Biochemist: The target is a DUF1858 domain-containing protein from Lactobacillales, possibly one domain of it: MLDNRINIDQPVYKMIQDHPEILDVLVELGFEPLANPTLLQSVGRVTSLRQGAKIINKPLASIIENLEWNGYQIITNQDLTE

The starting antibody Fv, numbered sequentially along each chain, is: VH: QVQLQESGPGLVKPSETLSLTCTVSGGSISSDKQFWGWIRQPPGKGLEWIGSIAHDGFANYNPSLKSRVTISVDTSKNQFSLKMNSMTAADTAVYYCARDGAIYSDSTGEFIGFQFDYWGQGTLVTVSS VL: QSALTQPPSVSGAPGQRVAISCTGSSANIGAGLFVHWYQQLPRTAPKLLIYGNNNRPSGVPDRFSGSQSGTSASLVITGLQPEDEADYFCQSIDLNLASHVFGTGTKVTVL

This is the structural model for those sequences.
């Protein structure tokens, strides 16, 4: 019933609102600033997971692979405009 | 272009509550890419961020002031407001409202920070008996 | 630390170069976060001067430039002009405070 698609180009705040359970996974992957609810609701409104991976210096492919392992289907903004 | 104008009393008695309103024109309070902020400057001193609010009511506050500050937004009036309780002489300052906007690199499209690109003219608030 | 540190004042003759330092910490500038600079002329509101470490908004002369390295940033004014006499503030985000932090401010005096 629930949509398991994760758009890595949407704001991280929106992504976590749609999939609250992902937050702990991302913090374990090195996204420690997301554990601060104030940063999530401020910076997270304007930053995507793709950009966040670059900021924390983690390979995006590694993050995608881990999310896919957890049962998510990864999409991009390009996928939505096609 | 976006313009901001502070309004409210210039004199507040000790222990009372300051109430200021900022009216926004030339743009609307409607986007997740902008926050709306209050900043103060004691005479002859530096700038202190008080807090900022999003269009949906989420407010972020300076931790040193959080216990006595409330920021609110009224999108139908295109206004946002500051209330600060328990005013003392140390709170005498010029109070500015400002747009707290996300900025992105033209070359990479990456988020490069929040900055205050439009400011009101400021209003002096004096706390005196 | 709730503020970025700046020298209280710097001065120079017209045509000279002045530099203003902005020293932060690993929680703000040192976390790779961008620095913005504001000019405040006497009895006026601050105005955005430099954003994203080294970018000039439209209308800001190219004699103003910025840089960032490590936990510090710098604003440089070349060809100093009398109208550059003002207070200058740096600003960044601090990840520990989840807050905007401003520098302590620098008064530039033109001799």
């Amino acid at each position: 019933m629930l949509d398991n698609r994760i758009n890595i180009d949407q704001p991280v705040y929106k992504m976590i609102q749609d999939h609250p359970e992902i937050l702990d996974v991302l913090v374990e992957l090195g996204f420690e600033p997301l554990a601060n609810p104030t940063l999530l609701q401020s910076v997270g409104r304007v930053t995507s997971l793709r950009q966040g991976a670059k900021i924390i210096n983690k390979p995006l492919a590694s993050i995608i692979e881990n999310l896919e392992w957890n049962g998510y289907q990864i999409i991009t903004n390009q996928d939505l405009t096609e | 272009q976006v313009q901001l104008q502070e309004s409210g009393p210039g004199l507040v008695k000790p222990s009372e509550t300051l109430s200021l309103t900022c009216t926004v024109s030339g743009g609307s309070i409607s986007s997740d890419k902008q926050f709306w902020g209050w900043i103060r400057q004691p005479p002859g001193k530096g700038l202190e961020w008080i807090g900022s609010i999003a269009h949906d009511g989420f407010a972020n506050y300076n931790p040193s002031l959080k216990s006595r500050v409330t920021i609110s937004v009224d999108t139908s009036k295109n206004q946002f407001s500051l209330k600060m309780n328990s005013m003392t002489a140390a709170d005498t300052a010029v109070y500015y409202c400002a747009r707290d906007g996300a900025i992105y690199s033209d070359s990479t499209g990456e988020f490069i920070g929040f900055q205050f690109d439009y400011w009101g003219q400021g209003t002096l608030v004096t706390v005196s008996s | 630390q709730s503020a970025l540190t700046q020298p209280p004042s710097v001065s120079g003759a017209p045509g000279q170069r002045v530099a203003i330092s902005c020293t932060g910490s690993s929680a703000n500038i040192g976390a790779g976060l961008f620095v913005h600079w504001y000019q405040q002329l006497p009895r006026t509101a601050p105005k955005l001067l430099i954003y994203g470490n080294n970018n000039r908004p439209s209308g800001v002369p190219d004699r103003f430039s910025g840089s960032q390295s490590g936990t510090s940033a710098s604003l440089v004014i070349t060809g100093l002009q009398p109208e550059d006499e003002a207070d200058y503030f740096c600003q960044s985000i601090d990840l520990n405070l989840a807050s905007h932090v401003f520098g302590t401010g620098t008064k530039v005096t033109v001799l």

Structural biologist: All structures and binding outcomes here are computed rather than measured.

Biochemist: What does VH E110Y do in CDR-H3?

Structural biologist: VH E110 lies against target K54 and forms a salt bridge with it. With tyrosine, predicted affinity is about the same, so the starting design remains the reference. The ring contacts target Q51 and K54 and hydrogen-bonds to the lysine, which may compensate for the lost charge pair.

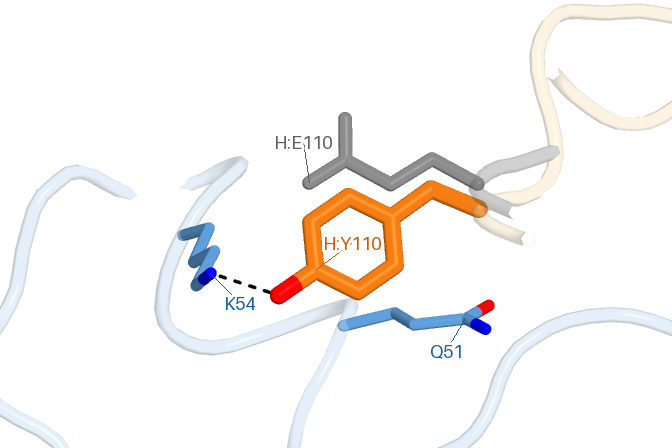
VH E110Y beside target Q51 and K54, with the old side chain gray, the new one orange and target residues blue. Throughout, dashed lines are the polar contacts of just the one model drawn; a bond that most other predictions lack is treated as absent in the text.

Biochemist: And VH F114Y, in the same loop?

Structural biologist: VH F114 rests on target S42, V43 and V46, a largely nonpolar helical patch. Predicted binding is weaker. Tyrosine keeps only V46, and VH A102 loses its contact with that valine. The added hydroxyl probably fits poorly here.

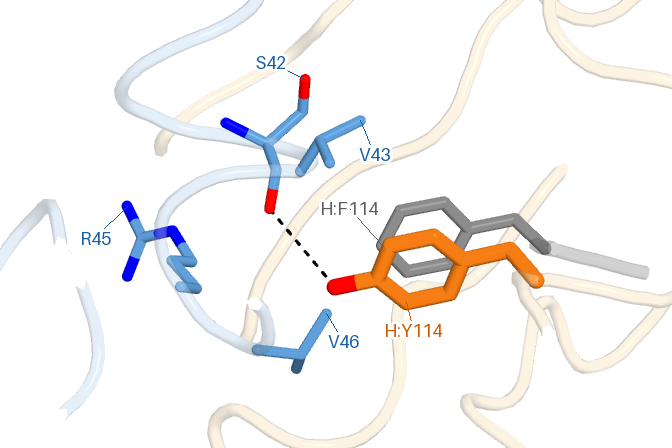
VH F114Y with target S42, V43, R45 and V46.

Biochemist: What about VH K33T in CDR-H1?

Structural biologist: The lysine only grazes target V46. Predicted affinity holds level, and the mutation is not kept. Threonine sits more closely against V46, apparently without adding much.

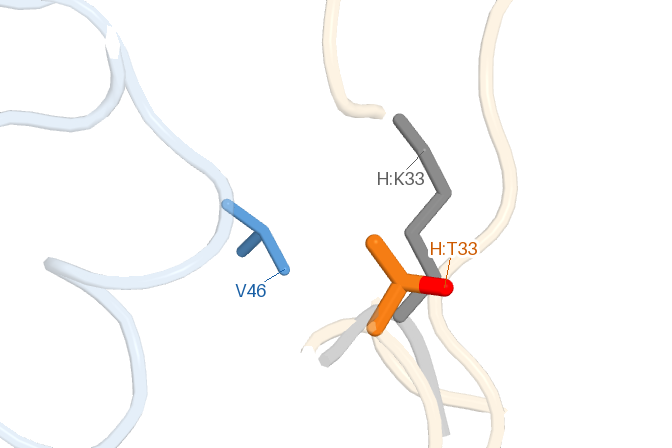
VH K33T next to target V46.

Biochemist: Suppose VH F35Y in CDR-H1 comes with VH A54S and F58L in CDR-H2.

Structural biologist: VH F35 contacts target S42 and R45, VH A54 brushes R45, and VH F58 covers target T38 and Q41. This candidate comes out behind in the prediction. Tyrosine keeps S42 but leaves R45, serine stays marginal, and leucine retains only Q41. VH Y35, A59 and N60 gain hydrogen bonds to target Q41, while VH E110 packs less against target K54. The polar gains may not repay the lost packing, though no single mutation can be blamed.

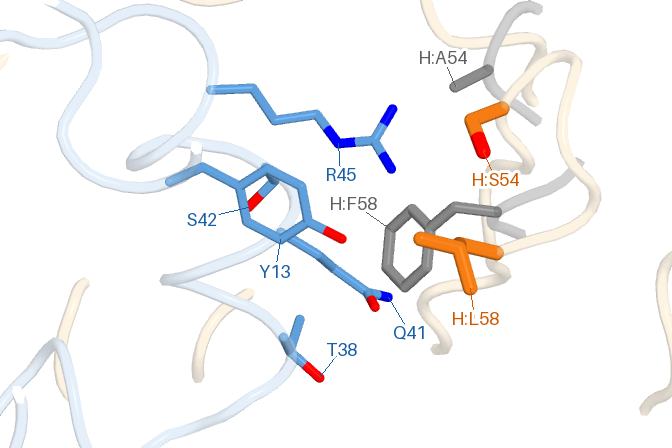
VH F58L and A54S near target Y13, T38, Q41, S42 and R45.

Biochemist: How does VH F35I fare with A54D and N60G?

Structural biologist: Besides the VH F35 and A54 contacts around target R45, this touches CDR-H2's N60, which meets target T38. Predicted affinity falls sharply. The antibody has no reliable modelled position, so there are no new contacts to read. Losing the ring at VH 35 is one possible cause.

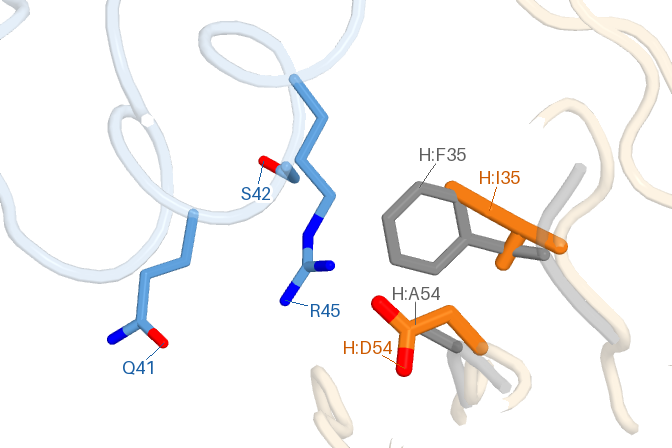
VH F35I and A54D overlaid on the reference pose, with target Q41, S42 and R45.

Biochemist: What happens with VH A54L, D56S and F114I?

Structural biologist: VH A54 skims target R45, VH D56 in CDR-H2 salt-bridges that arginine, and VH F114 covers the valine patch. Predicted binding is much weaker, again with an uncertain placement. Removing the charge or putting a beta-branched residue at VH 114 could each hurt, but the effects cannot be separated.

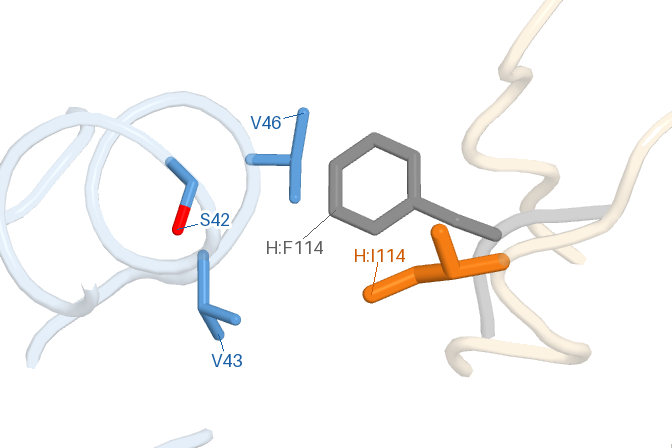
VH F114I overlaid on the reference pose, with target S42, V43 and V46.

Biochemist: And two asparagines, VH D32N and F58N?

Structural biologist: VH D32, in CDR-H1, leans on target R45 and pairs with its charge, while VH F58 lies over target T38 and Q41. Predicted affinity falls. VH N32 makes no lasting contact, VH N58 shifts to R45, and VH F111 loses its backbone hydrogen bond to target Q51. Giving up both a salt bridge and an aromatic surface is the likely cost.

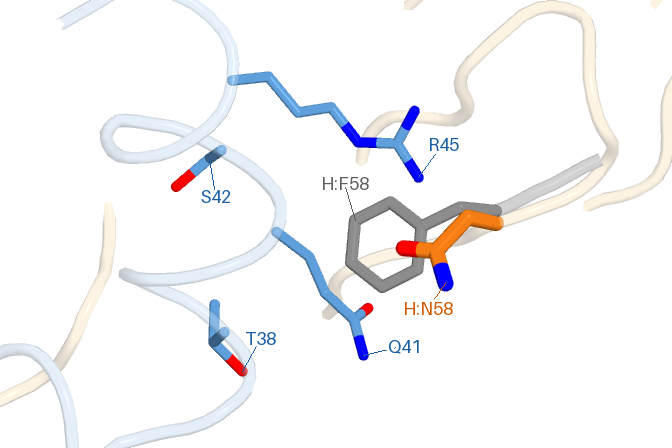
VH F58N among target T38, Q41, S42 and R45.

Biochemist: What does VH E110D give?

Structural biologist: It shortens the side chain that salt-bridges target K54. Predicted affinity rises, and this becomes the reference. Aspartate keeps the bridge while its neighbours rearrange: VH Y104 meets target Q51, VH G109 replaces F111 as Q51's backbone hydrogen-bond partner, and VH F111 reaches target T47. VH F114 lets go of target S42. Since glutamate has the same charge and tyrosine is tolerated, the gain probably comes from how the shorter side chain seats the loop.

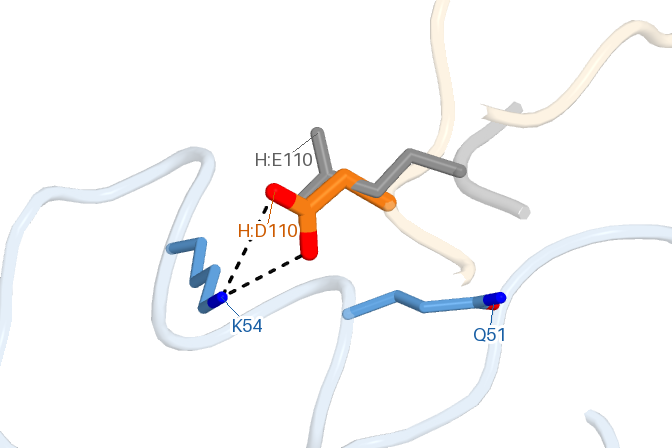
VH E110D with target Q51 and K54.

Biochemist: What about VH F35D by itself?

Structural biologist: The phenylalanine lies against target S42 and R45. This candidate comes out far behind in the prediction, with no dependable docked arrangement. An acid near arginine might look attractive, but the site seems to need the broad nonpolar ring, and burying a carboxylate is costly.

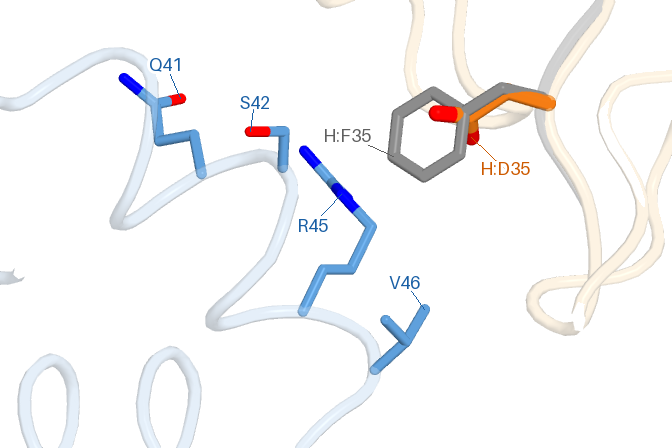
VH F35D overlaid on the reference pose, with target Q41, S42, R45 and V46.

Biochemist: How about VH A54F with F114L?

Structural biologist: VH A54 hardly reaches target R45, and VH F114 now contacts target V43 and V46. Predicted binding is stronger, so both mutations enter the reference. VH F54 and F58 now lie against R45, VH L114 keeps V46, VH F35 gains V46, and VH N60 meets target S42. The VH D32 salt bridge goes, as do the VH F58 and N60 contacts with target T38. Aromatic rings suit arginine's flat, charged group, which may explain the gain, though the leucine could contribute too.

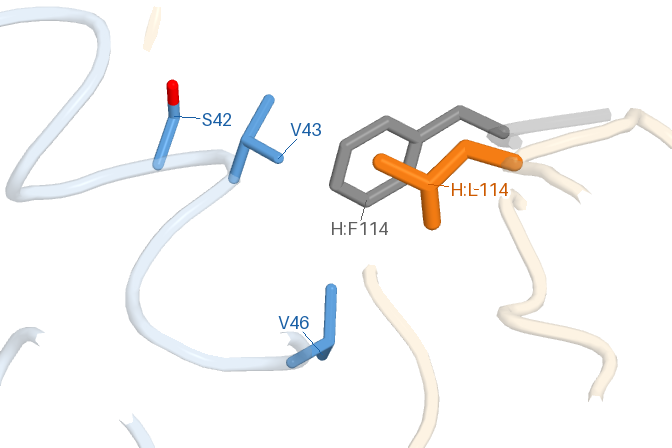
VH F114L with target S42, V43 and V46.

Biochemist: What does VL I93L do in CDR-L3?

Structural biologist: The isoleucine just brushes target V43. Predicted affinity is essentially unchanged, and the reference stays. Leucine skims target L39 and V43, probably too lightly to matter.

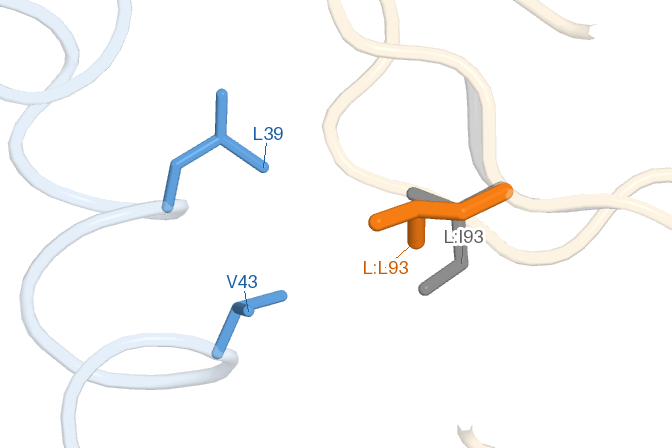
VL I93L near target L39 and V43.

Biochemist: And VH I112L and Q115A in CDR-H3, with VL A31S in CDR-L1?

Structural biologist: Neither VH residue touches the target consistently, and VL A31 only grazes target I55. The candidate comes out ahead in the prediction and is the new reference. None of the new side chains holds a contact, but VL L33 gains target I55 and VL L95 gains target P33, while VH N60 leaves target S42. The loops may settle differently, although the contacts do not show which mutation is responsible.

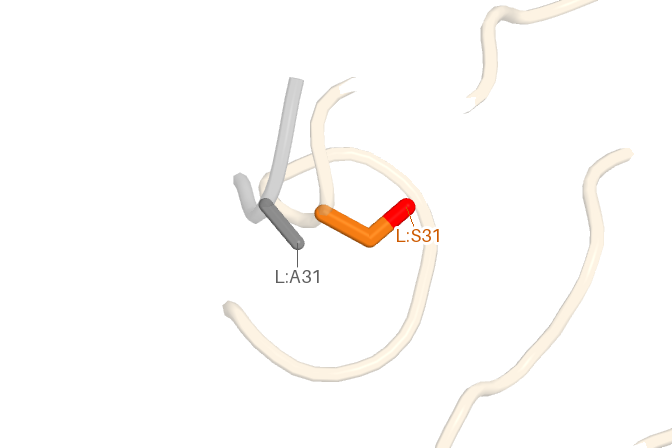
VL A31S, with no target residue close enough to draw.

Biochemist: What comes of VH G109N and F111S with VL L95F?

Structural biologist: The VH G109 backbone hydrogen-bonds to target Q51, VH F111 contacts target T47 and Q51, and VL L95 in CDR-L3 sits against target P33 and L39. Predicted affinity falls steeply. Asparagine loses the hydrogen bond, serine keeps only Q51, and VL F95 merely brushes target N36 and L39. VH N60 regains target T38. Loosening both CDR3 loops together probably explains the drop.

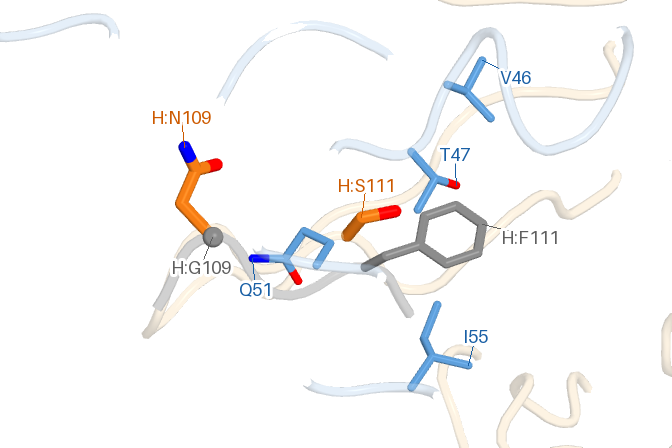
VH F111S and G109N with target V46, T47, Q51 and I55.

Biochemist: Suppose VH F54A is combined with VH I103E and VL G32L.

Structural biologist: VH F54 rests on target R45, VH I103 in CDR-H3 has no stable contact, and VL G32 in CDR-L1 skims target I55. Predicted binding is weaker. Leucine does engage I55, but alanine scarcely reaches R45 and glutamate finds no partner. VH F58 and N60 contact target T38, VH F111 trades target T47 for V46, VH F35 loses V46, and VH Y104 loses target Q51. This fits a useful ring at VH 54 without isolating it.

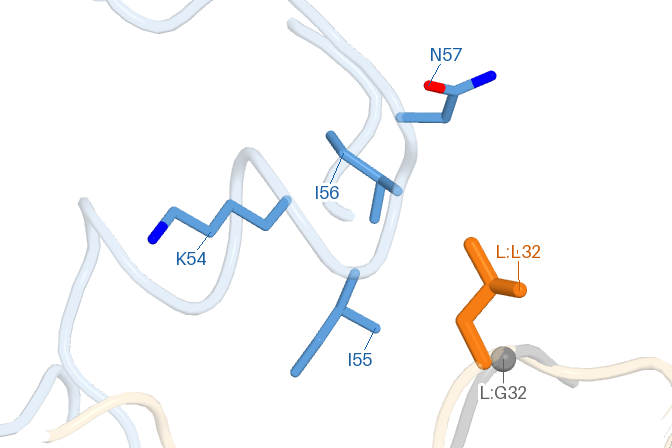
VL G32L with target K54, I55, I56 and N57.

Biochemist: What about VH L114F with VL L95D?

Structural biologist: These leucines contact target V46 and target P33 and L39, respectively. Predicted affinity drops a long way, and the pose shifts. Phenylalanine covers V43 and V46, but aspartate only grazes target T38 and L39. New contacts appear, including VH D32 with target P11, while VH F35 loses target R45 and VH G109 its hydrogen bond. Earlier references accommodate VH F114, so I suspect the charge placed against a nonpolar patch.

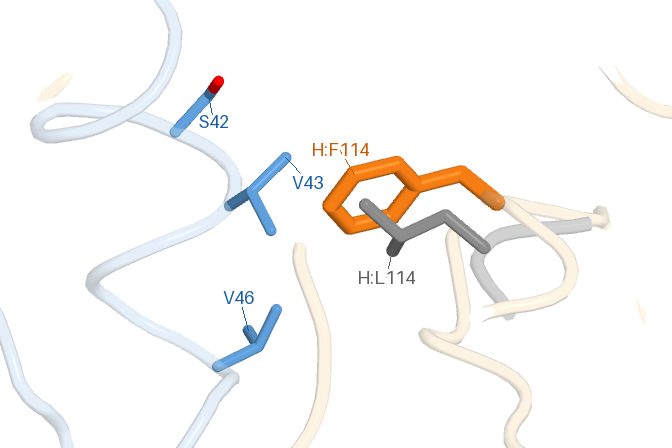
VH L114F with target S42, V43 and V46.

Biochemist: And VH K33F with D110Y?

Structural biologist: VH K33 lightly touches target V46, and VH D110 salt-bridges target K54. The pair comes out well behind in the prediction, in an altered pose. Phenylalanine meets target P11 and R45, and tyrosine leaves K54 to hydrogen-bond with target R50. VH G109 and F111 lose target Q51, and VH F58 loses target S42. Tyrosine is tolerated at VH 110 in the starting design, so the bulk at VH 33, or the combination, may displace the antibody.

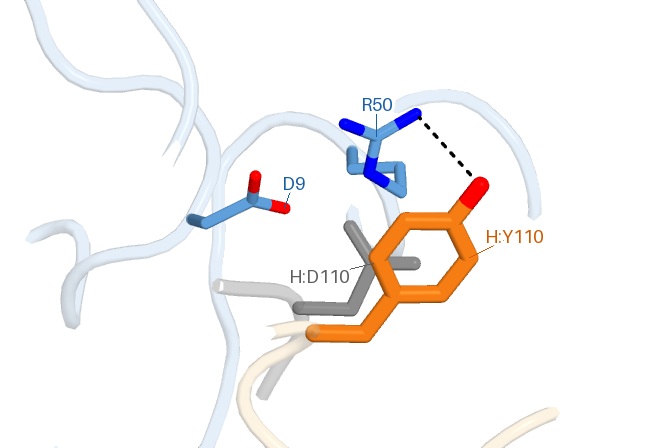
VH D110Y with target D9 and R50, the reference antibody overlaid on the new pose.

Biochemist: Which design is best overall?

Structural biologist: The one carrying VH A54F, E110D, I112L, F114L and Q115A with VL A31S. Its predicted binding is much stronger than the starting design's, and its interface is modelled confidently.

Its sequence is: VH: QVQLQESGPGLVKPSETLSLTCTVSGGSISSDKQFWGWIRQPPGKGLEWIGSIFHDGFANYNPSLKSRVTISVDTSKNQFSLKMNSMTAADTAVYYCARDGAIYSDSTGDFLGLAFDYWGQGTLVTVSS VL: QSALTQPPSVSGAPGQRVAISCTGSSANIGSGLFVHWYQQLPRTAPKLLIYGNNNRPSGVPDRFSGSQSGTSASLVITGLQPEDEADYFCQSIDLNLASHVFGTGTKVTVL

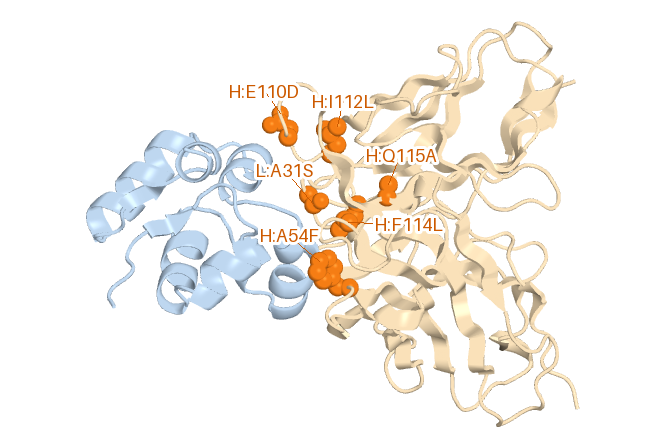
The final complex, target pale blue and antibody pale orange, with side chains that differ from the start as orange spheres.

Biochemist: What does this target want from a binder?

Structural biologist: The predictions favor aromatic rings around target R45, from VH F35, F54 and F58, with an acid at VH 56 to pair with it. Target V46 suits nonpolar neighbours, VH A102 and L114, while VH Y104 hydrogen-bonds to its backbone. Around target T47, Q51 and K54, they favor glycine at VH 109, a ring at VH 111 and a short acid at VH 110. Aliphatic side chains cover the remaining nonpolar surface: VL L33 on target I55, VL L95 on target P33 and L39, and VL A98 on target T38 and L39.

Single mutations argue against aspartate at VH 35 and tyrosine at VH 114. Combined ones suggest, less firmly, avoiding charge at VL 95, a bulky ring at VH 33, and small polar replacements for VH F58 or F111.